# Designing a minibinder for a bacterial DUF1667 domain-containing protein

Target: MQLVCIVCPNGCRLDVTREGEGVKVEGARCKRGVKFAEEETIRPMRTVTSSVKTTVKGWRVVPVRTDGEIPKDKIFHLMSLLKDVTVTTPLPIGSVVAENVFGSGVNVVTTADMEEENE

Starting binder: GRKLTADDIEKIAAVVSPYLGGNKTAARNLKDQLRQFGDAEDAFMFLVIEAANVFDDEDSTELVKKVKAVLS

Predicted complex (target, then binder):
């Protein structure tokens, strides 16, 4: 992973490799460049499961998940996007209810088949 | 913060389950999401926001109070 350090005017090109629980940083000219690289590289990614509103008879909530990972620090932003989602018709499993969240290429999809009779 | 235990997760799921209308997939997903959190503070904040998203003000307030009691 390559970064350009923004901490100072030097604009060092940083080469960052994950090693165990930490990172190896090459190209930094100061400790602040190393810290910058660590923080940018060690950004936890999560799949998120949640529920959205529905008006469909027999369903109190519709379970959903992300179809990829998003940064952990974006989870609450994702939740604010889901506030505006309401499922008004029965959807098959895997239906997209929010597309390309944050421009990330990750969608929010349903995880239950609402067209299947409850067995 | 306080560590989220397997017992906490089961108790939270028991409190939340009636609000999910018996939806077993939603209940399973809730437990899976709670297992991804390392601490009770993050899990609680997530549940507060989720409840506000899907339930009315009265149900959200009651649910949040019950979950807070489990985590106290």
């Amino acid at each position: 992973m390559q970064l350009v350090c923004i901490v100072c005017p030097n604009g060092c090109r940083l080469d960052v490799t994950r090693e165990g629980e930490g990172v190896k940083v090459e190209g930094a000219r100061c400790k602040r460049g190393v810290k910058f690289a660590e923080e940018e590289t060690i950004r936890p990614m999560r799949t998120v499961t949640s529920s959205v509103k529905t008006t469909v008879k027999g369903w109190r909530v519709v379970p959903v998940r992300t179809d990829g990972e998003i940064p952990k620090d974006k989870i609450f932003h994702l939740m604010s996007l889901l506030k505006d989602v309401t499922v008004t018709t029965p959807l098959p499993i895997g239906s997209v209810v929010a597309e390309n969240v944050f421009g990330s290429g990750v969608n929010v999809v349903t995880t239950a088949d609402m067209e299947e009779e409850n067995e | 913060g306080r560590k989220l235990t397997a017992d906490d997760i089961e108790k939270i799921a028991a409190v939340v389950s009636p609000y999910l209308g018996g939806n077993k997939t939603a209940a399973r997903n809730l437990k899976d999401q709670l297992r991804q959190f390392g601490d009770a503070e993050d899990a609680f904040m997530f549940l507060v926001i989720e409840a506000a998203n899907v339930f009315d003000d009265e149900d959200s307030t009651e649910l949040v109070k019950k979950v807070k009691a489990v985590l106290s």

Every structure and binding outcome described here is a computational prediction, not a measurement.

## Round 1: T25F/N29I

Problem: Is T25F/N29I, in the binder's second helix, predicted to strengthen or weaken binding?

Solution: Predicted to weaken it greatly, so the starting design stays. T25 rests against target P63 and T111, while N29 hydrogen-bonds to target T49 and T111. The variant cannot be placed reliably on the target, so its contacts are unknown, although isoleucine cannot supply side-chain hydrogen bonds.

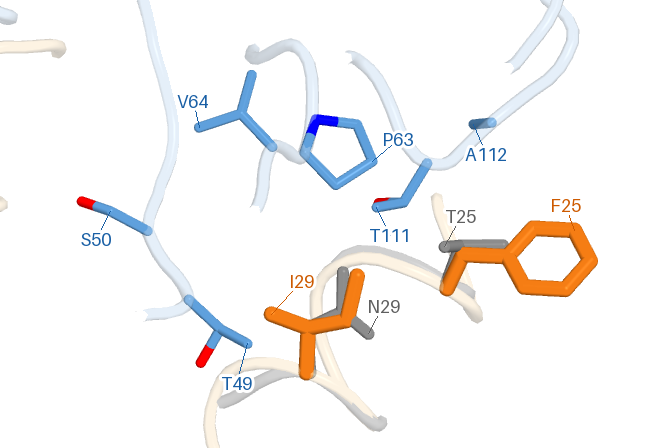
T25F/N29I near target T49, P63 and T111, with old side chains gray, new ones orange and target residues blue. In every panel, a dashed line is a polar contact in that particular model; a bond that most other predictions lack is treated as absent in the text.

## Round 2: L20F/F46Y

Problem: True or false: L20F/F46Y, in helices 1 and 3, strengthens predicted binding.

Solution: False; predicted binding is essentially unchanged, and neither substitution is kept. F20 meets target V61 just as leucine does. Y46 retains target M79 and trades contact with I75 for a hydrogen bond to the T49 backbone, perhaps an even exchange.

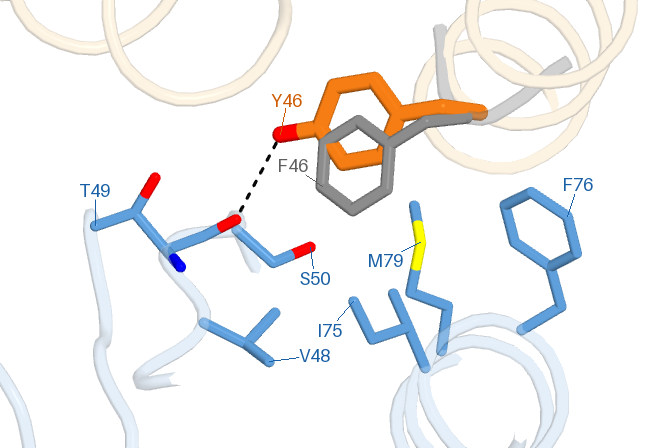
F46Y beside target T49, I75 and M79.

## Round 3: M45R/F46W

Problem: Would you expect M45R/F46W, in helix 3, to destabilise the binder–target complex?

Solution: No, the complex is predicted to be stabilised, and both substitutions carry forward. R45, like methionine, lies against target F76. Position 46 exchanges target I75 for F76 while keeping M79, and binder N29 gains a hydrogen bond to the target's V64 backbone. Tryptophan's broader ring may cover this hydrophobic patch better, but either substitution could be responsible.

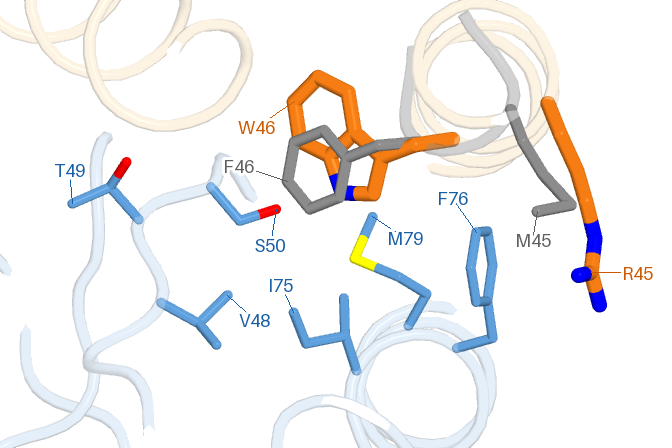
M45R/F46W beside target I75, F76 and M79.

## Round 4: L20F/A26R

Problem: Is L20F/A26R, in helices 1 and 2, predicted to strengthen or weaken binding?

Solution: Predicted to weaken it, so both are dropped. Position 20 still touches target V61. Where alanine only grazes the target, R26 hydrogen-bonds to S51 and contacts P63. However, binder N23 and T25 lose P63, and N29 loses its bond to V64, suggesting that arginine displaces its neighbours.

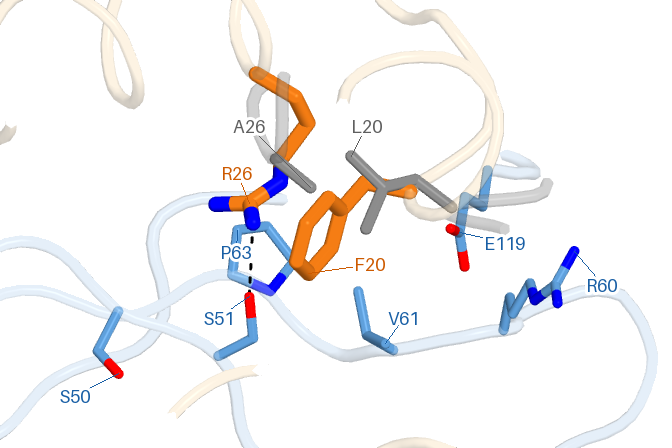
L20F/A26R near target S51, V61 and P63.

## Round 5: T25Q/I49M

Problem: True or false: T25Q/I49M, in helices 2 and 3, strengthens predicted binding.

Solution: True, predicted binding improves, and this becomes the best design so far. The partners stay the same: target P63 and T111 for position 25, and F76 and M79 for position 49. Longer, flexible side chains may fit more snugly, but the contacts alone do not explain the gain.

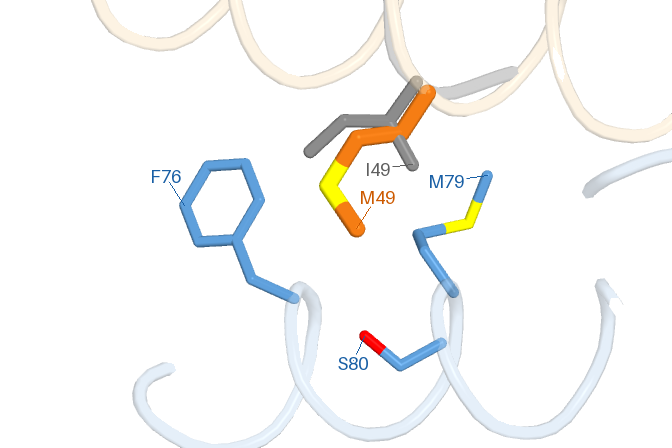
I49M beside target F76, M79 and S80.

## Round 6: E50Y/V54N

Problem: Would you expect E50Y/V54N, in helix 3, to destabilise the complex?

Solution: No, the model predicts a more stable complex, and both are kept. Y50 lies against target S50, S51 and M79 and hydrogen-bonds to S51, replacing glutamate's bonds to S50 and the S51 backbone. N54 retains most of valine's packing and adds hydrogen bonds to the target's V52 and K53 backbone. An uncharged ring may suit M79, and an amide the exposed strand backbone.

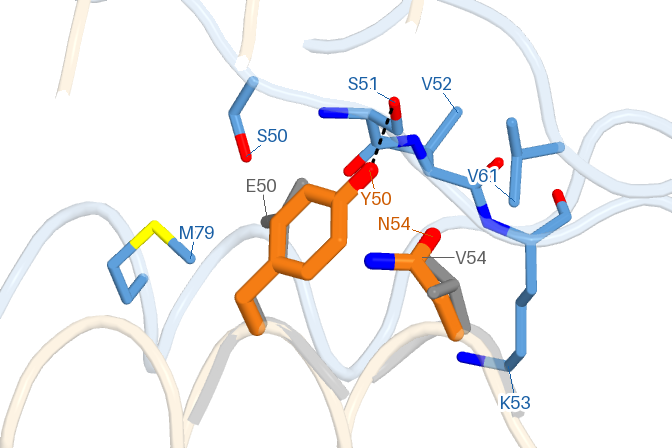
E50Y/V54N beside target S50, S51, V52, K53 and M79.

## Round 7: D32H/F55Q

Problem: Is D32H/F55Q, in helix 2 and the loop after helix 3, predicted to strengthen or weaken binding?

Solution: Neither; predicted binding stays about the same, and the pair is set aside. H32 packs against and hydrogen-bonds to target T49, which aspartate hardly reaches. Q55 gives up phenylalanine's contact with target V61 for a hydrogen bond to R60. Gains and losses may cancel.

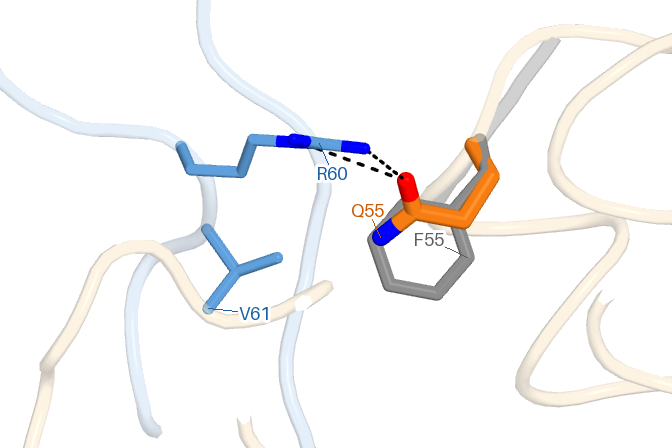
F55Q near target R60 and V61.

## Round 8: L20D/N54W

Problem: True or false: L20D/N54W, in helices 1 and 3, strengthens predicted binding.

Solution: False; predicted binding gets much weaker, and both are discarded. D20 puts a charge against hydrophobic target V61, where leucine sits. W54 covers target S51, V52, K53 and V61 but loses asparagine's backbone bonds. Either could be costly, and binder N29 and Q33 each lose a hydrogen bond too.

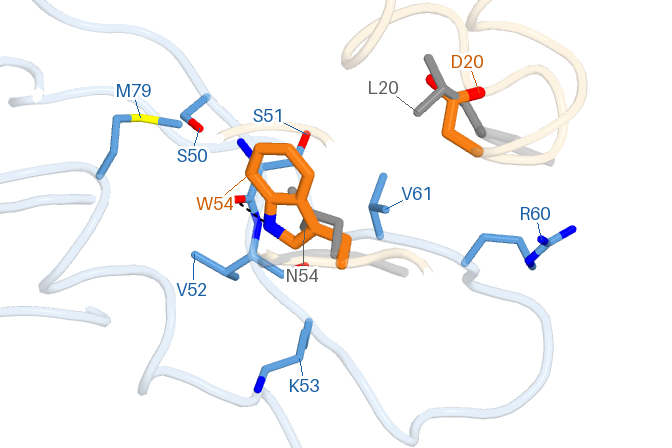
L20D/N54W near target S51, V52, K53 and V61.

## Round 9: Y50T/N53Y

Problem: Would you expect Y50T/N53Y, in helix 3, to destabilise the complex?

Solution: Yes, severe destabilisation is predicted, so neither is adopted. T50 only brushes target S50 and M79 and loses tyrosine's bond to S51, probably because it is too short. Y53 leans on target M79 and K83 without asparagine's hydrogen bond to the M79 backbone.

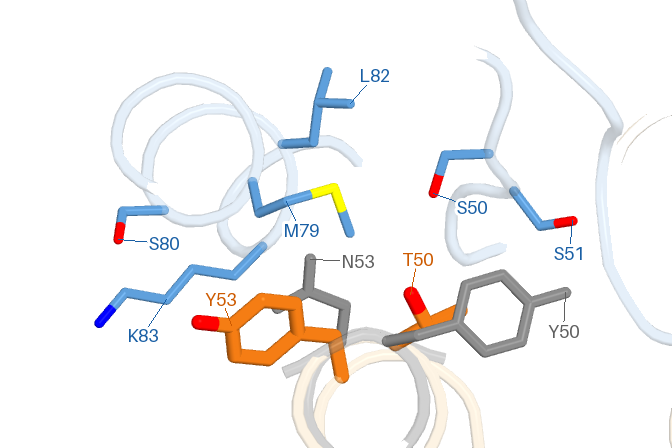
Y50T/N53Y near target S50, S51, M79 and K83.

## Round 10: Q33L/N53A

Problem: Is Q33L/N53A, in helices 2 and 3, predicted to strengthen or weaken binding?

Solution: Predicted to weaken it sharply, and both are dropped. L33 keeps target V48 but loses glutamine's hydrogen bonds with T49. A53 still touches target K83 and makes a backbone bond with target K53, but loses the bond to M79. Removing two amides that anchor to target backbone plausibly explains the decline.

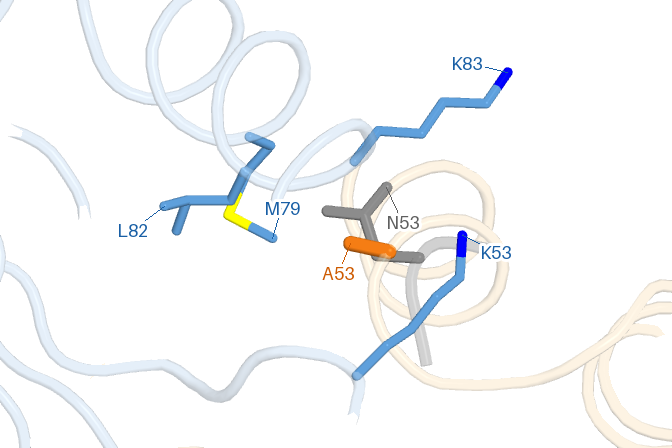
N53A near target K53, M79 and K83.

## Round 11: G21A/N29D

Problem: True or false: G21A/N29D, in the first loop and helix 2, strengthens predicted binding.

Solution: False; predicted binding falls steeply, and the pair is rejected. A21 makes firmer contact with target R60 than glycine does. D29 keeps target T49 but loses asparagine's hydrogen bonds to T111 and the S50 and V64 backbone. Aspartate has the shape but lacks the amide donor, a likely cause, although G21A may contribute.

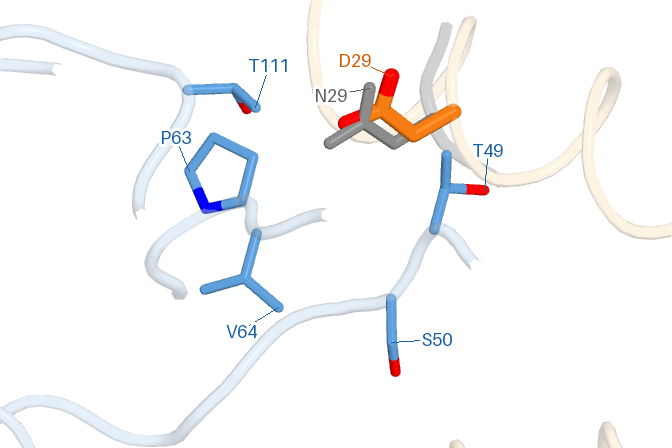
N29D among target T49, S50, V64 and T111.

## Round 12: Q25L/Q33E

Problem: Would you expect Q25L/Q33E, in helix 2, to destabilise the complex?

Solution: Yes, the modelled complex is far less stable, so both glutamines stay. L25 keeps target P63 and T111, and E33 still contacts V48 and hydrogen-bonds to T49. The losses lie nearby: binder N29 and Q36 give up bonds to the target's backbone. The new charge may disturb this network.

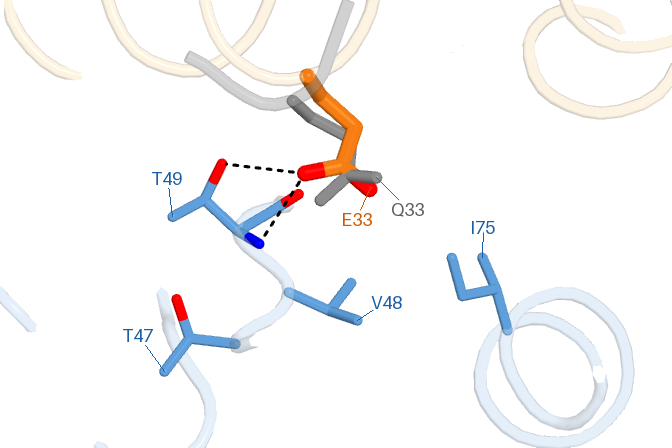
Q33E beside target T47, V48 and T49.

## Round 13: Q33H/W46I

Problem: Is Q33H/W46I, in helices 2 and 3, predicted to strengthen or weaken binding?

Solution: Predicted to weaken it considerably, and neither is kept. H33 preserves the bonds with target T49 and also reaches I75 and M79. I46 touches only target F76, whereas tryptophan now spans S50 and M79. Histidine's extra contacts may fail to compensate for the missing large ring.

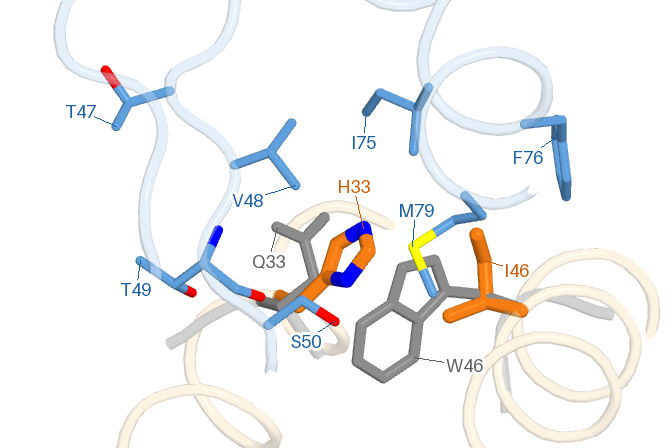
Q33H/W46I near target T49, S50, I75, F76 and M79.

## Round 14: R45V/N54Y

Problem: True or false: R45V/N54Y, in helix 3, strengthens predicted binding.

Solution: False; computed binding is much weaker, and both are discarded. V45 keeps arginine's contact with target F76. Y54 hydrogen-bonds to the target's S51 backbone instead of V52 and K53, while binder L20 and D42 lose contacts. As in round 8, a bulky ring at 54 may shift the binder.

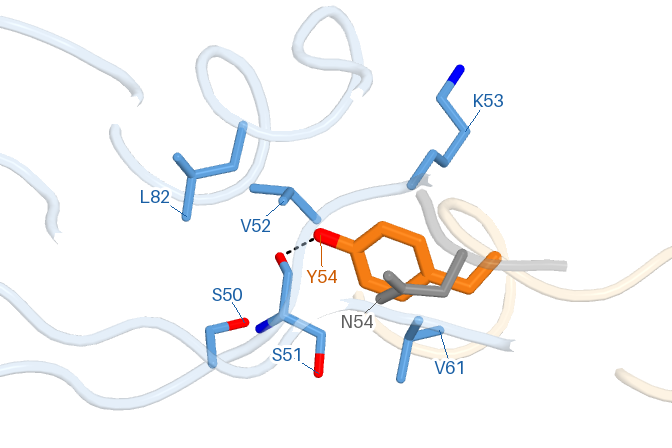
N54Y beside target S51, V52, K53 and V61.

## Round 15: P18K/N53D

Problem: Would you expect P18K/N53D, in helices 1 and 3, to destabilise the complex?

Solution: No, predicted stability stays about the same, and the best design so far stands. P18 scarcely reaches target R60, and lysine makes no lasting contact. D53 swaps a bond to the target's M79 backbone for one to the K83 backbone, nestling against M79, L82 and K83. The nearby positive charge may help accommodate aspartate.

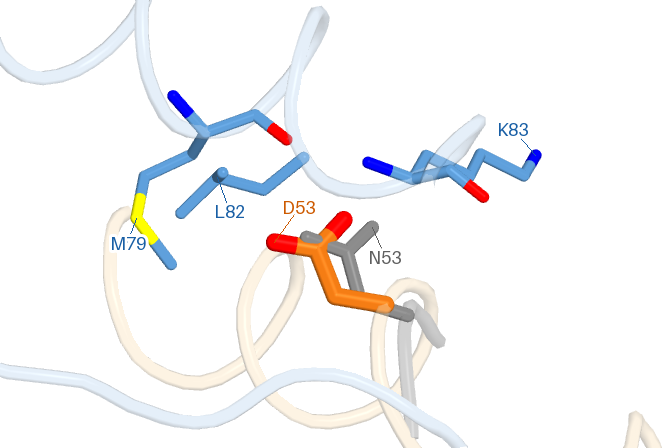
N53D beside target M79, L82 and K83.

## Round 16: N23L/N54S

Problem: Is N23L/N54S, in the first loop and helix 3, predicted to strengthen or weaken binding?

Solution: Predicted to weaken it, so both are dropped. L23 keeps target P63 and adds W59. Serine at 54 seems too short, merely skimming the strand and losing asparagine's bonds to target V52 and K53. Binder N29 also loses its bonds to S50 and V64.

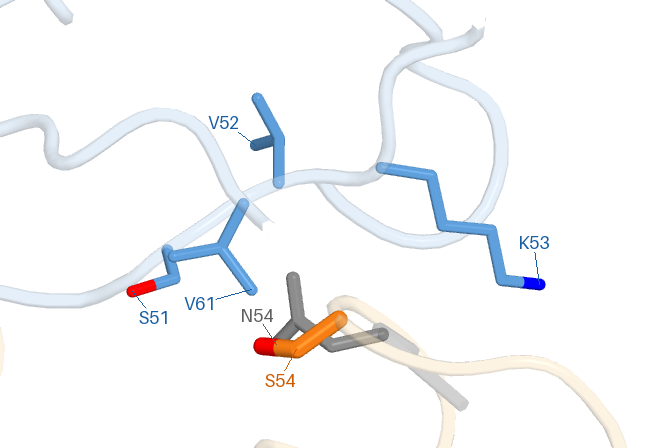
N54S near target S51, V52, K53 and V61.

## The resulting design

The best design overall comes from round 6 and carries T25Q/M45R/F46W/I49M/E50Y/V54N. Its interface is modelled confidently, and it is predicted to bind far better than the start.

Final binder: GRKLTADDIEKIAAVVSPYLGGNKQAARNLKDQLRQFGDAEDAFRWLVMYAANNFDDEDSTELVKKVKAVLS

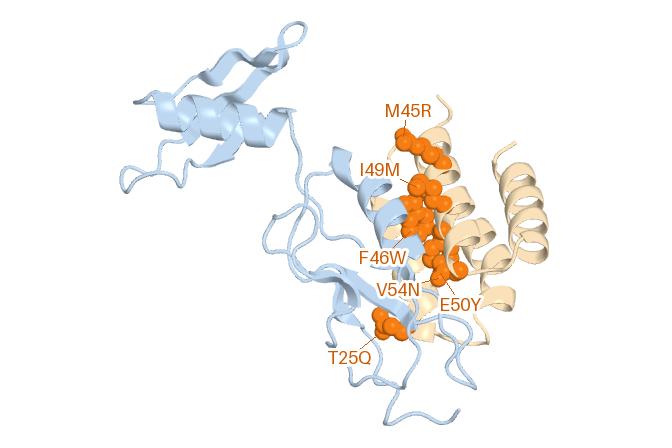
The whole final complex, with the target pale blue, the binder pale orange and side chains that differ from the start as orange spheres.

## What this target wants

Substitutions come in pairs, so individual preferences are inferences. The predictions favor amides that hydrogen-bond to the target's backbone: binder N29 to S50 and V64, Q33 to T49, Q36 to T47, and N54 to V52 and K53.

Over target F76 and M79, they favor large side chains with nonpolar surface: an aromatic at binder position 46, methionine at 49 and tyrosine at 50, flanked by R45. Position 53 appears to suit asparagine or aspartate. Binder L20 and F55 cover target V61, while Q25 rests on P63 and T111.

The predictions discourage losing the amide at 29 or 33, shrinking 46 or 50, placing a large ring or serine at 54, and introducing aspartate at 20 or arginine at 26. Added contacts offer little predicted benefit when existing backbone hydrogen bonds are lost.